# Nanobody edits against a DUF1844 domain-containing protein

A helical phenylalanine, flanked in sequence by an arginine and another phenylalanine, is the most distinctive residue of the site examined here. The target is a DUF1844 domain-containing protein from a Candidatus Bathyarchaeota archaeon, and the binder is a 114-residue nanobody. Nothing here is measured: the structures are predicted, and each effect on binding is a computed judgment of the modelled interface.

Target sequence: MSDEFQQIDLLDLEIEEIFRFFIGLTSNKALQYLGISLKEGETVEKDLVRSRLAIDITDYLVKKMDPYLEDEEETHLKQMVSNLQFTYFRESN

Starting nanobody: QVQLVESGGGLVQVGGSLRLSCVVSGSSFRFSSVGWYRQAPGKRREMVADILYGGPILYAGSVKGRFTISRDNAKKTSYLQMNNVKPEDTGVYYCRLLSAGNYWGQGTQVTVSS

Predicted starting complex, target first:
Amino acid sequence: MSDEFQQIDLLDLEIEEIFRFFIGLTSNKALQYLGISLKEGETVEKDLVRSRLAIDITDYLVKKMDPYLEDEEETHLKQMVSNLQFTYFRESN
Amino acid sequence: QVQLVESGGGLVQVGGSLRLSCVVSGSSFRFSSVGWYRQAPGKRREMVADILYGGPILYAGSVKGRFTISRDNAKKTSYLQMNNVKPEDTGVYYCRLLSAGNYWGQGTQVTVSS
């Protein structure tokens, strides 16, 4: 049995859709590096250096996406980034 | 208050079909990743299917071609269509939403019997 997931061809996407996909990935990785398990019973080791990198890149992508975002979408993504930054601050003190 | 309410679990015969639903309230659903995860007795919770923000859809290799995830943004609902089910599909199925936070439903039991 294989737990592999279906790969997508990123070159078939427009650039703004690729960046939405990246925002999703980097925000998920940021949570993981903050020690937040996505699986019950899993021990997740914190990596604050990589969590900061993932958060900073997520924030950068959201800012660059501004011309492509609906107002509601922009508000949501900025709130998500703020929540990640707050979690990082809490975990680093 | 974000709430995820799963439904549609139950007993299903090998080779049969079942559809799970997850209704989301209290959060932006449209700009989110939504997924289904499962946990069999004695095993870790694993990804089954996930619609990532931006549109890519991921499936676990063990369910590819048999399960289909979909979403209805107007109803704030995620669906998992389970076809040709196998005994190894037995477990508790959890809805997950990643939006402004990371949220889980309570789980719904799926039992595949011969």

Numbering is sequential along each chain, with no antibody scheme applied. Every edit is made to the nanobody, and each variant is compared with the running best, initially the starting design.

## The three binding loops

L98S, in CDR3, is predicted to leave binding about the same. Neither the starting design nor the variant has a reliable placement on the target, so no contacts can be compared. The leucine stays.

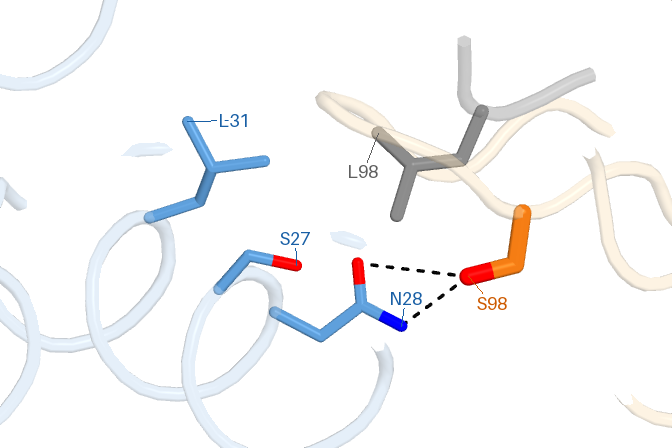
L98S is shown near target S27, N28 and L31, with the old side chain gray, the new one orange and target residues blue. Only one of the repeated predictions is pictured each time, with dashes for its possible hydrogen bonds; the text goes by what most predictions agree on, which may be fewer bonds.

In CDR1, F31S is computed to be unfavorable. It trades an aromatic ring for a small polar group, but the binding position remains uncertain and contacts cannot explain the result.

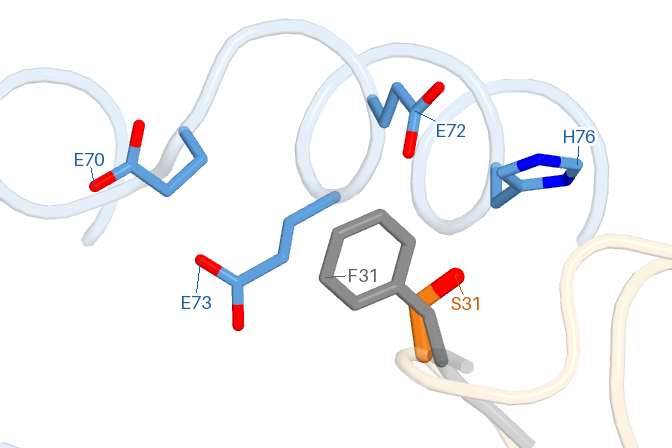
F31S is shown with target E70, E72, E73 and H76.

G54E brings a predicted loss in CDR2. Glutamate adds bulk and negative charge and restricts the backbone. With neither design reliably docked, these effects cannot be separated.

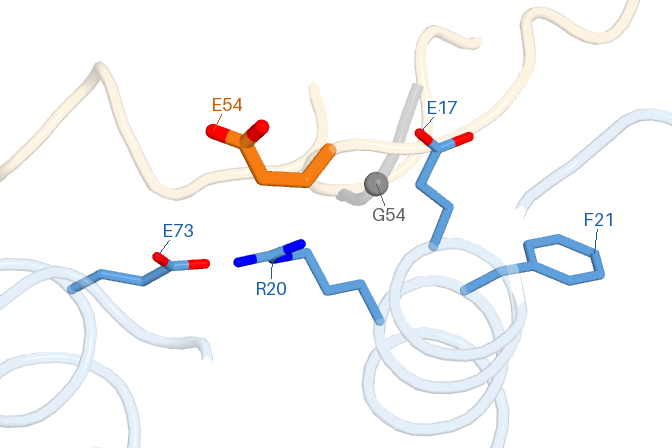
G54E is shown with target E17, R20, F21 and E73.

F31V is predicted to diminish binding, again without a dependable model of the complex. Since both serine and valine fall short of phenylalanine, hydrophobic character alone may be insufficient here, and size or aromaticity may matter.

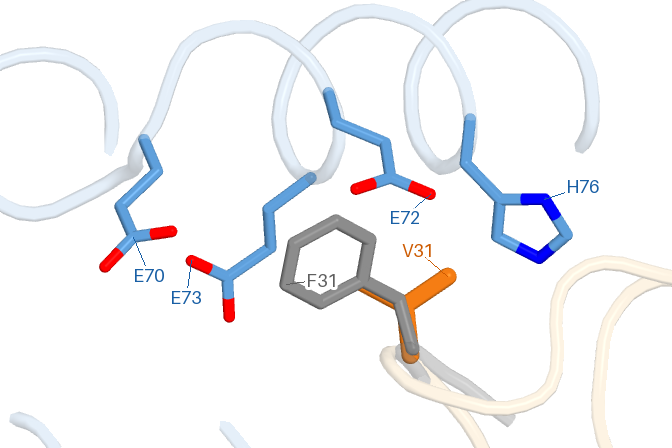
F31V is shown with target E70, E72, E73 and H76.

## CDR2 and the base of CDR3

L52F, in CDR2, yields a large predicted gain and becomes the running best. The nanobody now adopts a defined position, with its F52 resting against target F21. A broad, rigid ring probably complements this aromatic surface better than a branched leucine does.

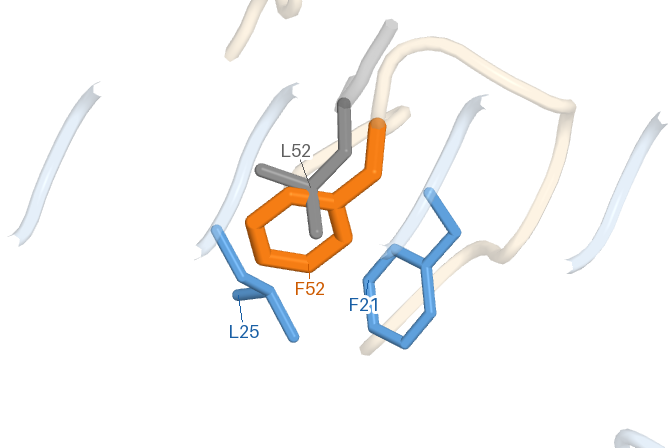
L52F is shown with target F21 and L25.

G54N is computed to be strongly unfavorable. Binder G54 lies at the edge of contact with target E17, R20 and F21, and with asparagine the complex is no longer reliably placed. As with glutamate, the cause may be limited room or a backbone shape that suits glycine.

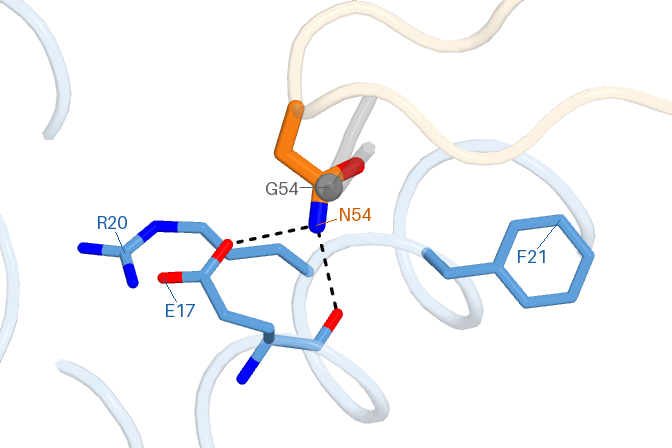
G54N is shown with target E17, R20 and F21.

At the base of CDR3, R96Y gives a predicted loss. The arginine grazes target L38, whereas the tyrosine grazes target N28, and binder L58 gains packing against target F5. These contacts do not readily explain the loss, and R96 is retained.

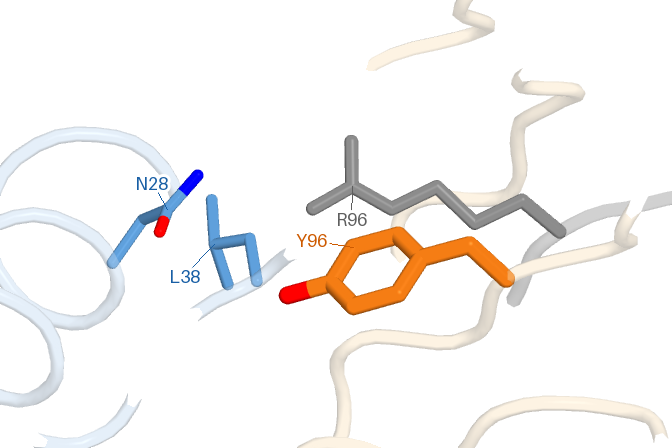
R96Y is shown with target N28 and L38.

Y53K, in CDR2, is predicted to diminish binding sharply. Binder Y53 lies against target R20, I23 and L77, hydrogen-bonds to E73, and makes a backbone-to-backbone hydrogen bond with F21. The lysine variant has no dependable placement. A positive charge is plausibly a poor match for partly nonpolar surroundings that already include an arginine.

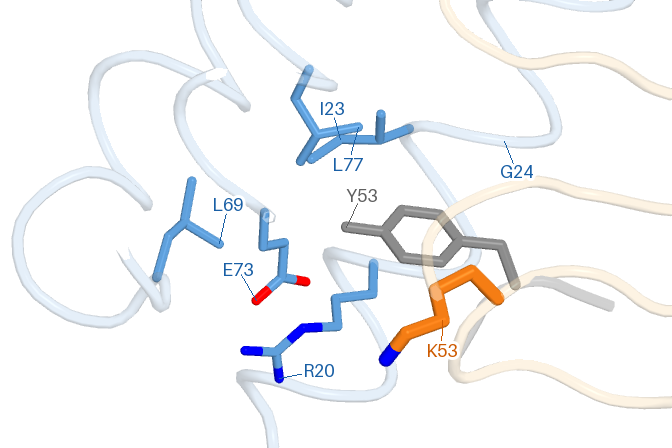
Y53K is shown with target R20, I23, G24, L69, E73 and L77.

For Y53L, the prediction is essentially unchanged. Leucine keeps the packing on target R20 and L77 and the backbone bond with F21, but gives up I23 and the bond to E73. Elsewhere, binder F31, M47 and F52 gain contact with target E70, D3 and F5, respectively, while binder P56 and L98 lose target L13 and N28. Taken with the lysine result, this suggests that nonpolar bulk matters more than the tyrosine hydroxyl. The running best keeps Y53.

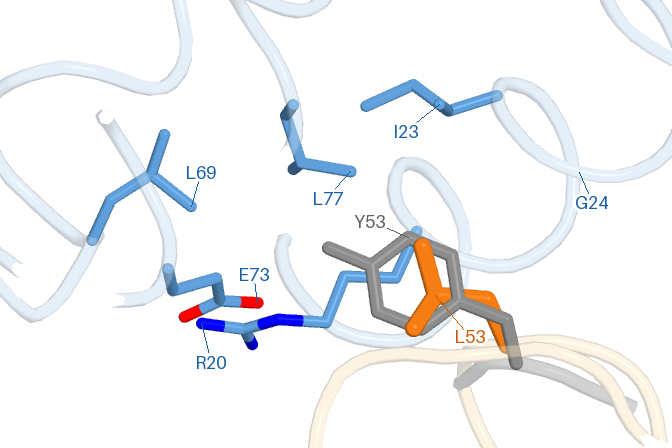
Y53L is shown with target R20, I23, G24, L69, E73 and L77.

A large predicted loss follows L58R, further along CDR2. The leucine has no consistent target contact in the running best, yet arginine leaves the complex without a reliable arrangement. Lost contacts therefore offer no explanation, although a charged group may be poorly accommodated near target F5.

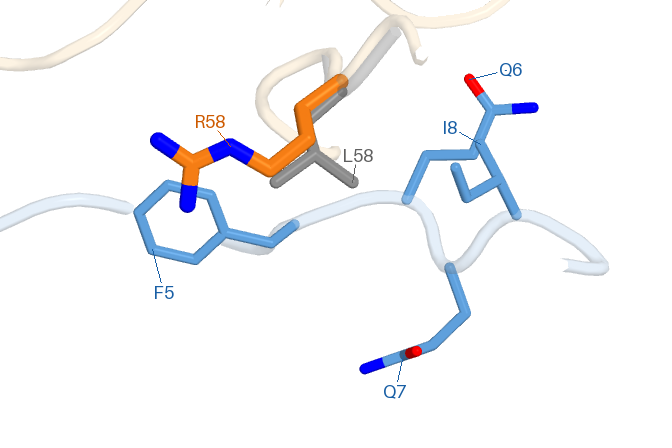
The L58R variant is laid onto the earlier design's pose, with target F5, Q6, Q7 and I8.

## CDR3 and the adjacent target surface

N102P is predicted to boost binding greatly and becomes the running best, joining L52F. The asparagine contacts target L38, while proline reaches both I36 and L38. Its nonpolar ring probably suits these aliphatic loop residues and may also stiffen CDR3. Elsewhere, binder F52 and L58 gain packing against target F5, binder K64 forms a salt bridge with target E4, and binder L98 loses its packing on target N28. The benefit may thus extend beyond the edited position.

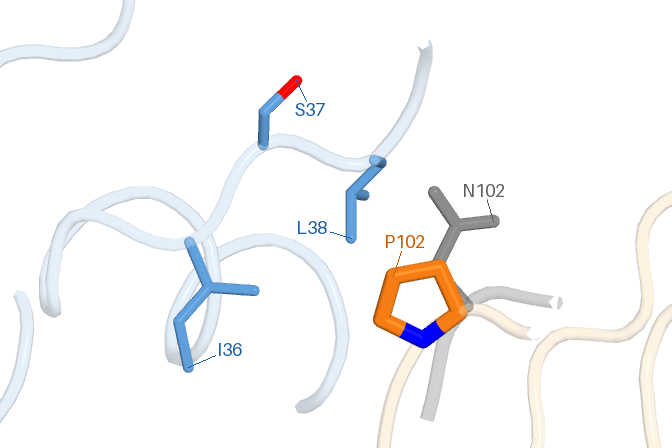
N102P is shown with target I36, S37 and L38.

S99H is computed to be highly unfavorable. The serine only brushes target H76, and histidine lies more fully against it. However, binder Y59 loses target Q6 and binder A100 loses target M80, suggesting that the larger side chain disturbs the fit elsewhere.

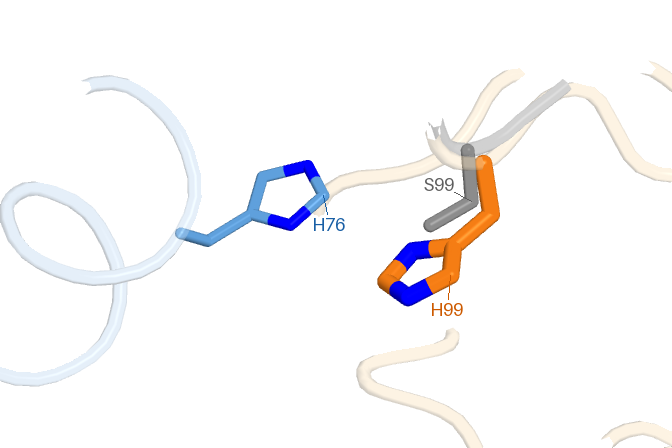
S99H is shown with target H76.

## CDR2 and the target's N-terminal segment

I57R, in CDR2, produces a large predicted loss. Binder I57 both packs against target Q6 and shares a backbone hydrogen bond with it. With arginine, the nanobody has no well-defined position. A long, charged side chain may be a poor substitute for isoleucine in supporting this strand-like pairing.

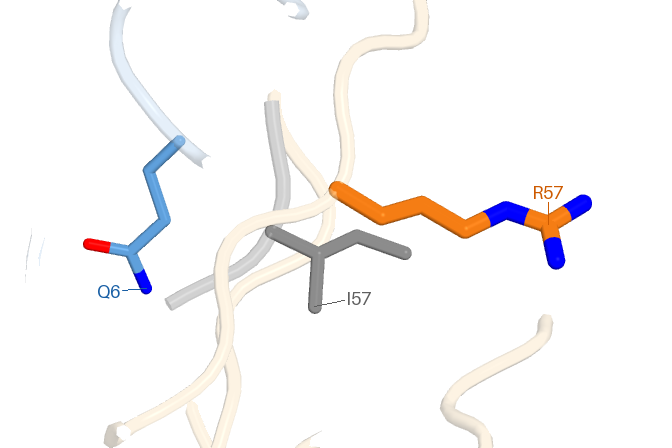
I57R is shown with target Q6.

I57A is also predicted to diminish binding severely, and the placement that supports the contacts with target Q6 again becomes uncertain. Alanine is uncharged, so charge cannot account for both results. Both replacements remove a β-branched, hydrophobic side chain, which probably supplies packing and favors an extended backbone.

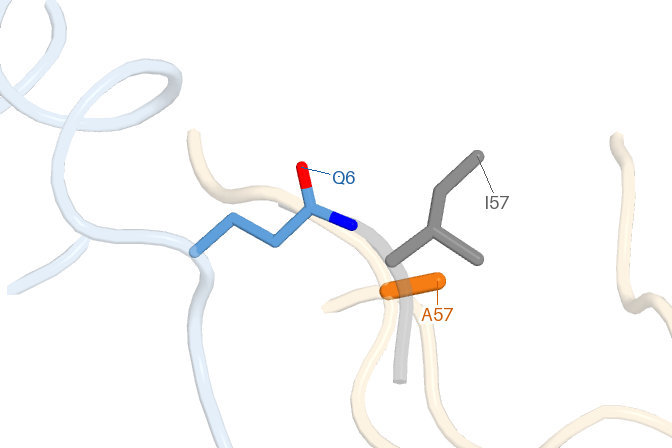
I57A is shown with target Q6.

## The loops along the target's helix

In CDR3, L98F is computed to be strongly unfavorable. Leucine lightly touches target N28 and L38, whereas phenylalanine packs against both and against L31. Meanwhile, binder Y37 loses target K39, binder F52 loses target F5, and the salt bridge from binder K64 to target E4 disappears. Extra bulk seems to improve local contact at the expense of the wider fit, which is compatible with the neutral result for the smaller serine in the starting design.

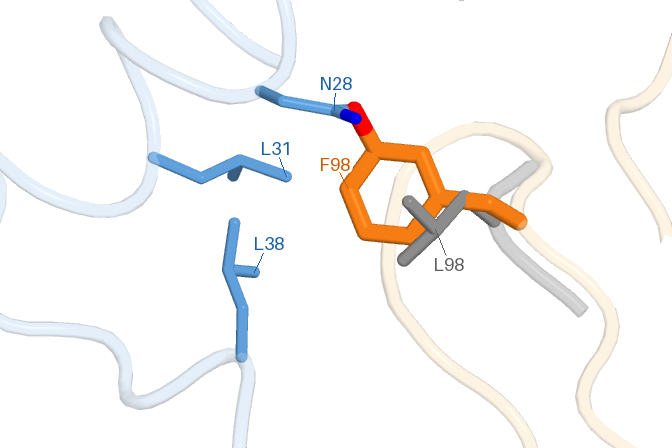
L98F is shown with target N28, L31 and L38.

G54S, in CDR2, leads to a large predicted loss. Where glycine skims target E17, R20 and F21, serine presses against R20, and the nanobody shifts. Binder F31 gains a hydrogen bond to target H76 involving backbone atoms, and binder F52 gains target G24 and L25 but loses F5. Binder Y37 and R45 also lose target K39 and E40, respectively. All three replacements of G54 fare worse, suggesting that even a small side chain is hard to accommodate.

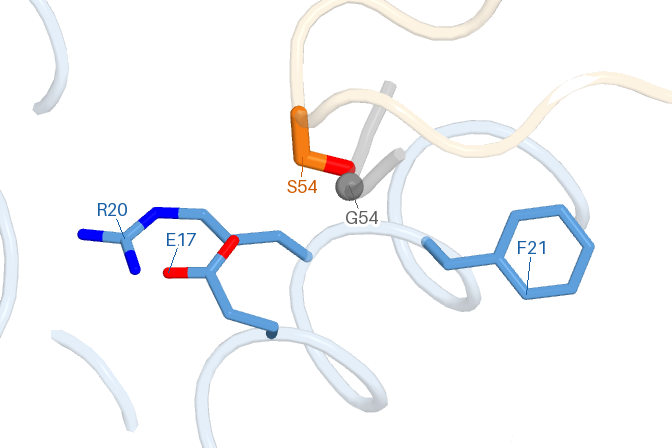
G54S is shown with target E17, R20 and F21.

## The resulting interface

The best design overall carries L52F and N102P. It is predicted to bind far better than the starting nanobody, although confidence in its modelled interface is only moderate.

Final nanobody: QVQLVESGGGLVQVGGSLRLSCVVSGSSFRFSSVGWYRQAPGKRREMVADIFYGGPILYAGSVKGRFTISRDNAKKTSYLQMNNVKPEDTGVYYCRLLSAGPYWGQGTQVTVSS

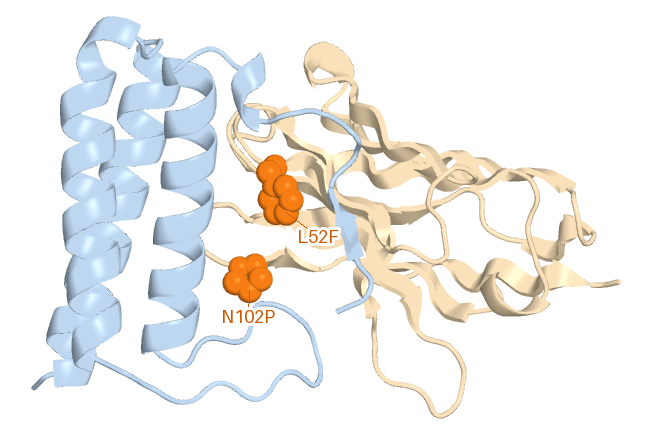
The final complex is shown with the target pale blue, the binder pale orange and the side chains that differ from the start as orange spheres.

## What the target favors

The predictions favor an interface centered on CDR2. Binder position 52 suits an aromatic ring against target F5 and F21. Position 53 suits a sizeable uncharged residue, tyrosine or leucine, against target R20 and L77. Glycine is preferred at 54, isoleucine at 57 and leucine at 58, with the backbones of binder I57 and Y59 pairing with target Q6 and E4.

Outside CDR2, the predictions favor proline at binder position 102 against target I36 and L38, and phenylalanine at 31, which in the final model lies on target E72, E73 and H76. They also favor keeping binder R96, which there hydrogen-bonds to the backbone of target L38. Salt bridges join binder R30, R45 and K64 to target E70, E40 and E4, respectively, though no variant edits these positions.

The predictions argue against positive charge at binder positions 53, 57 and 58, smaller residues at 31 and 57, any of the side chains tried at 54, and added bulk at 98 and 99. At 54, 98 and 99, closer local packing comes with lost contacts elsewhere, so the favored side chain is one that preserves the fit of the whole interface.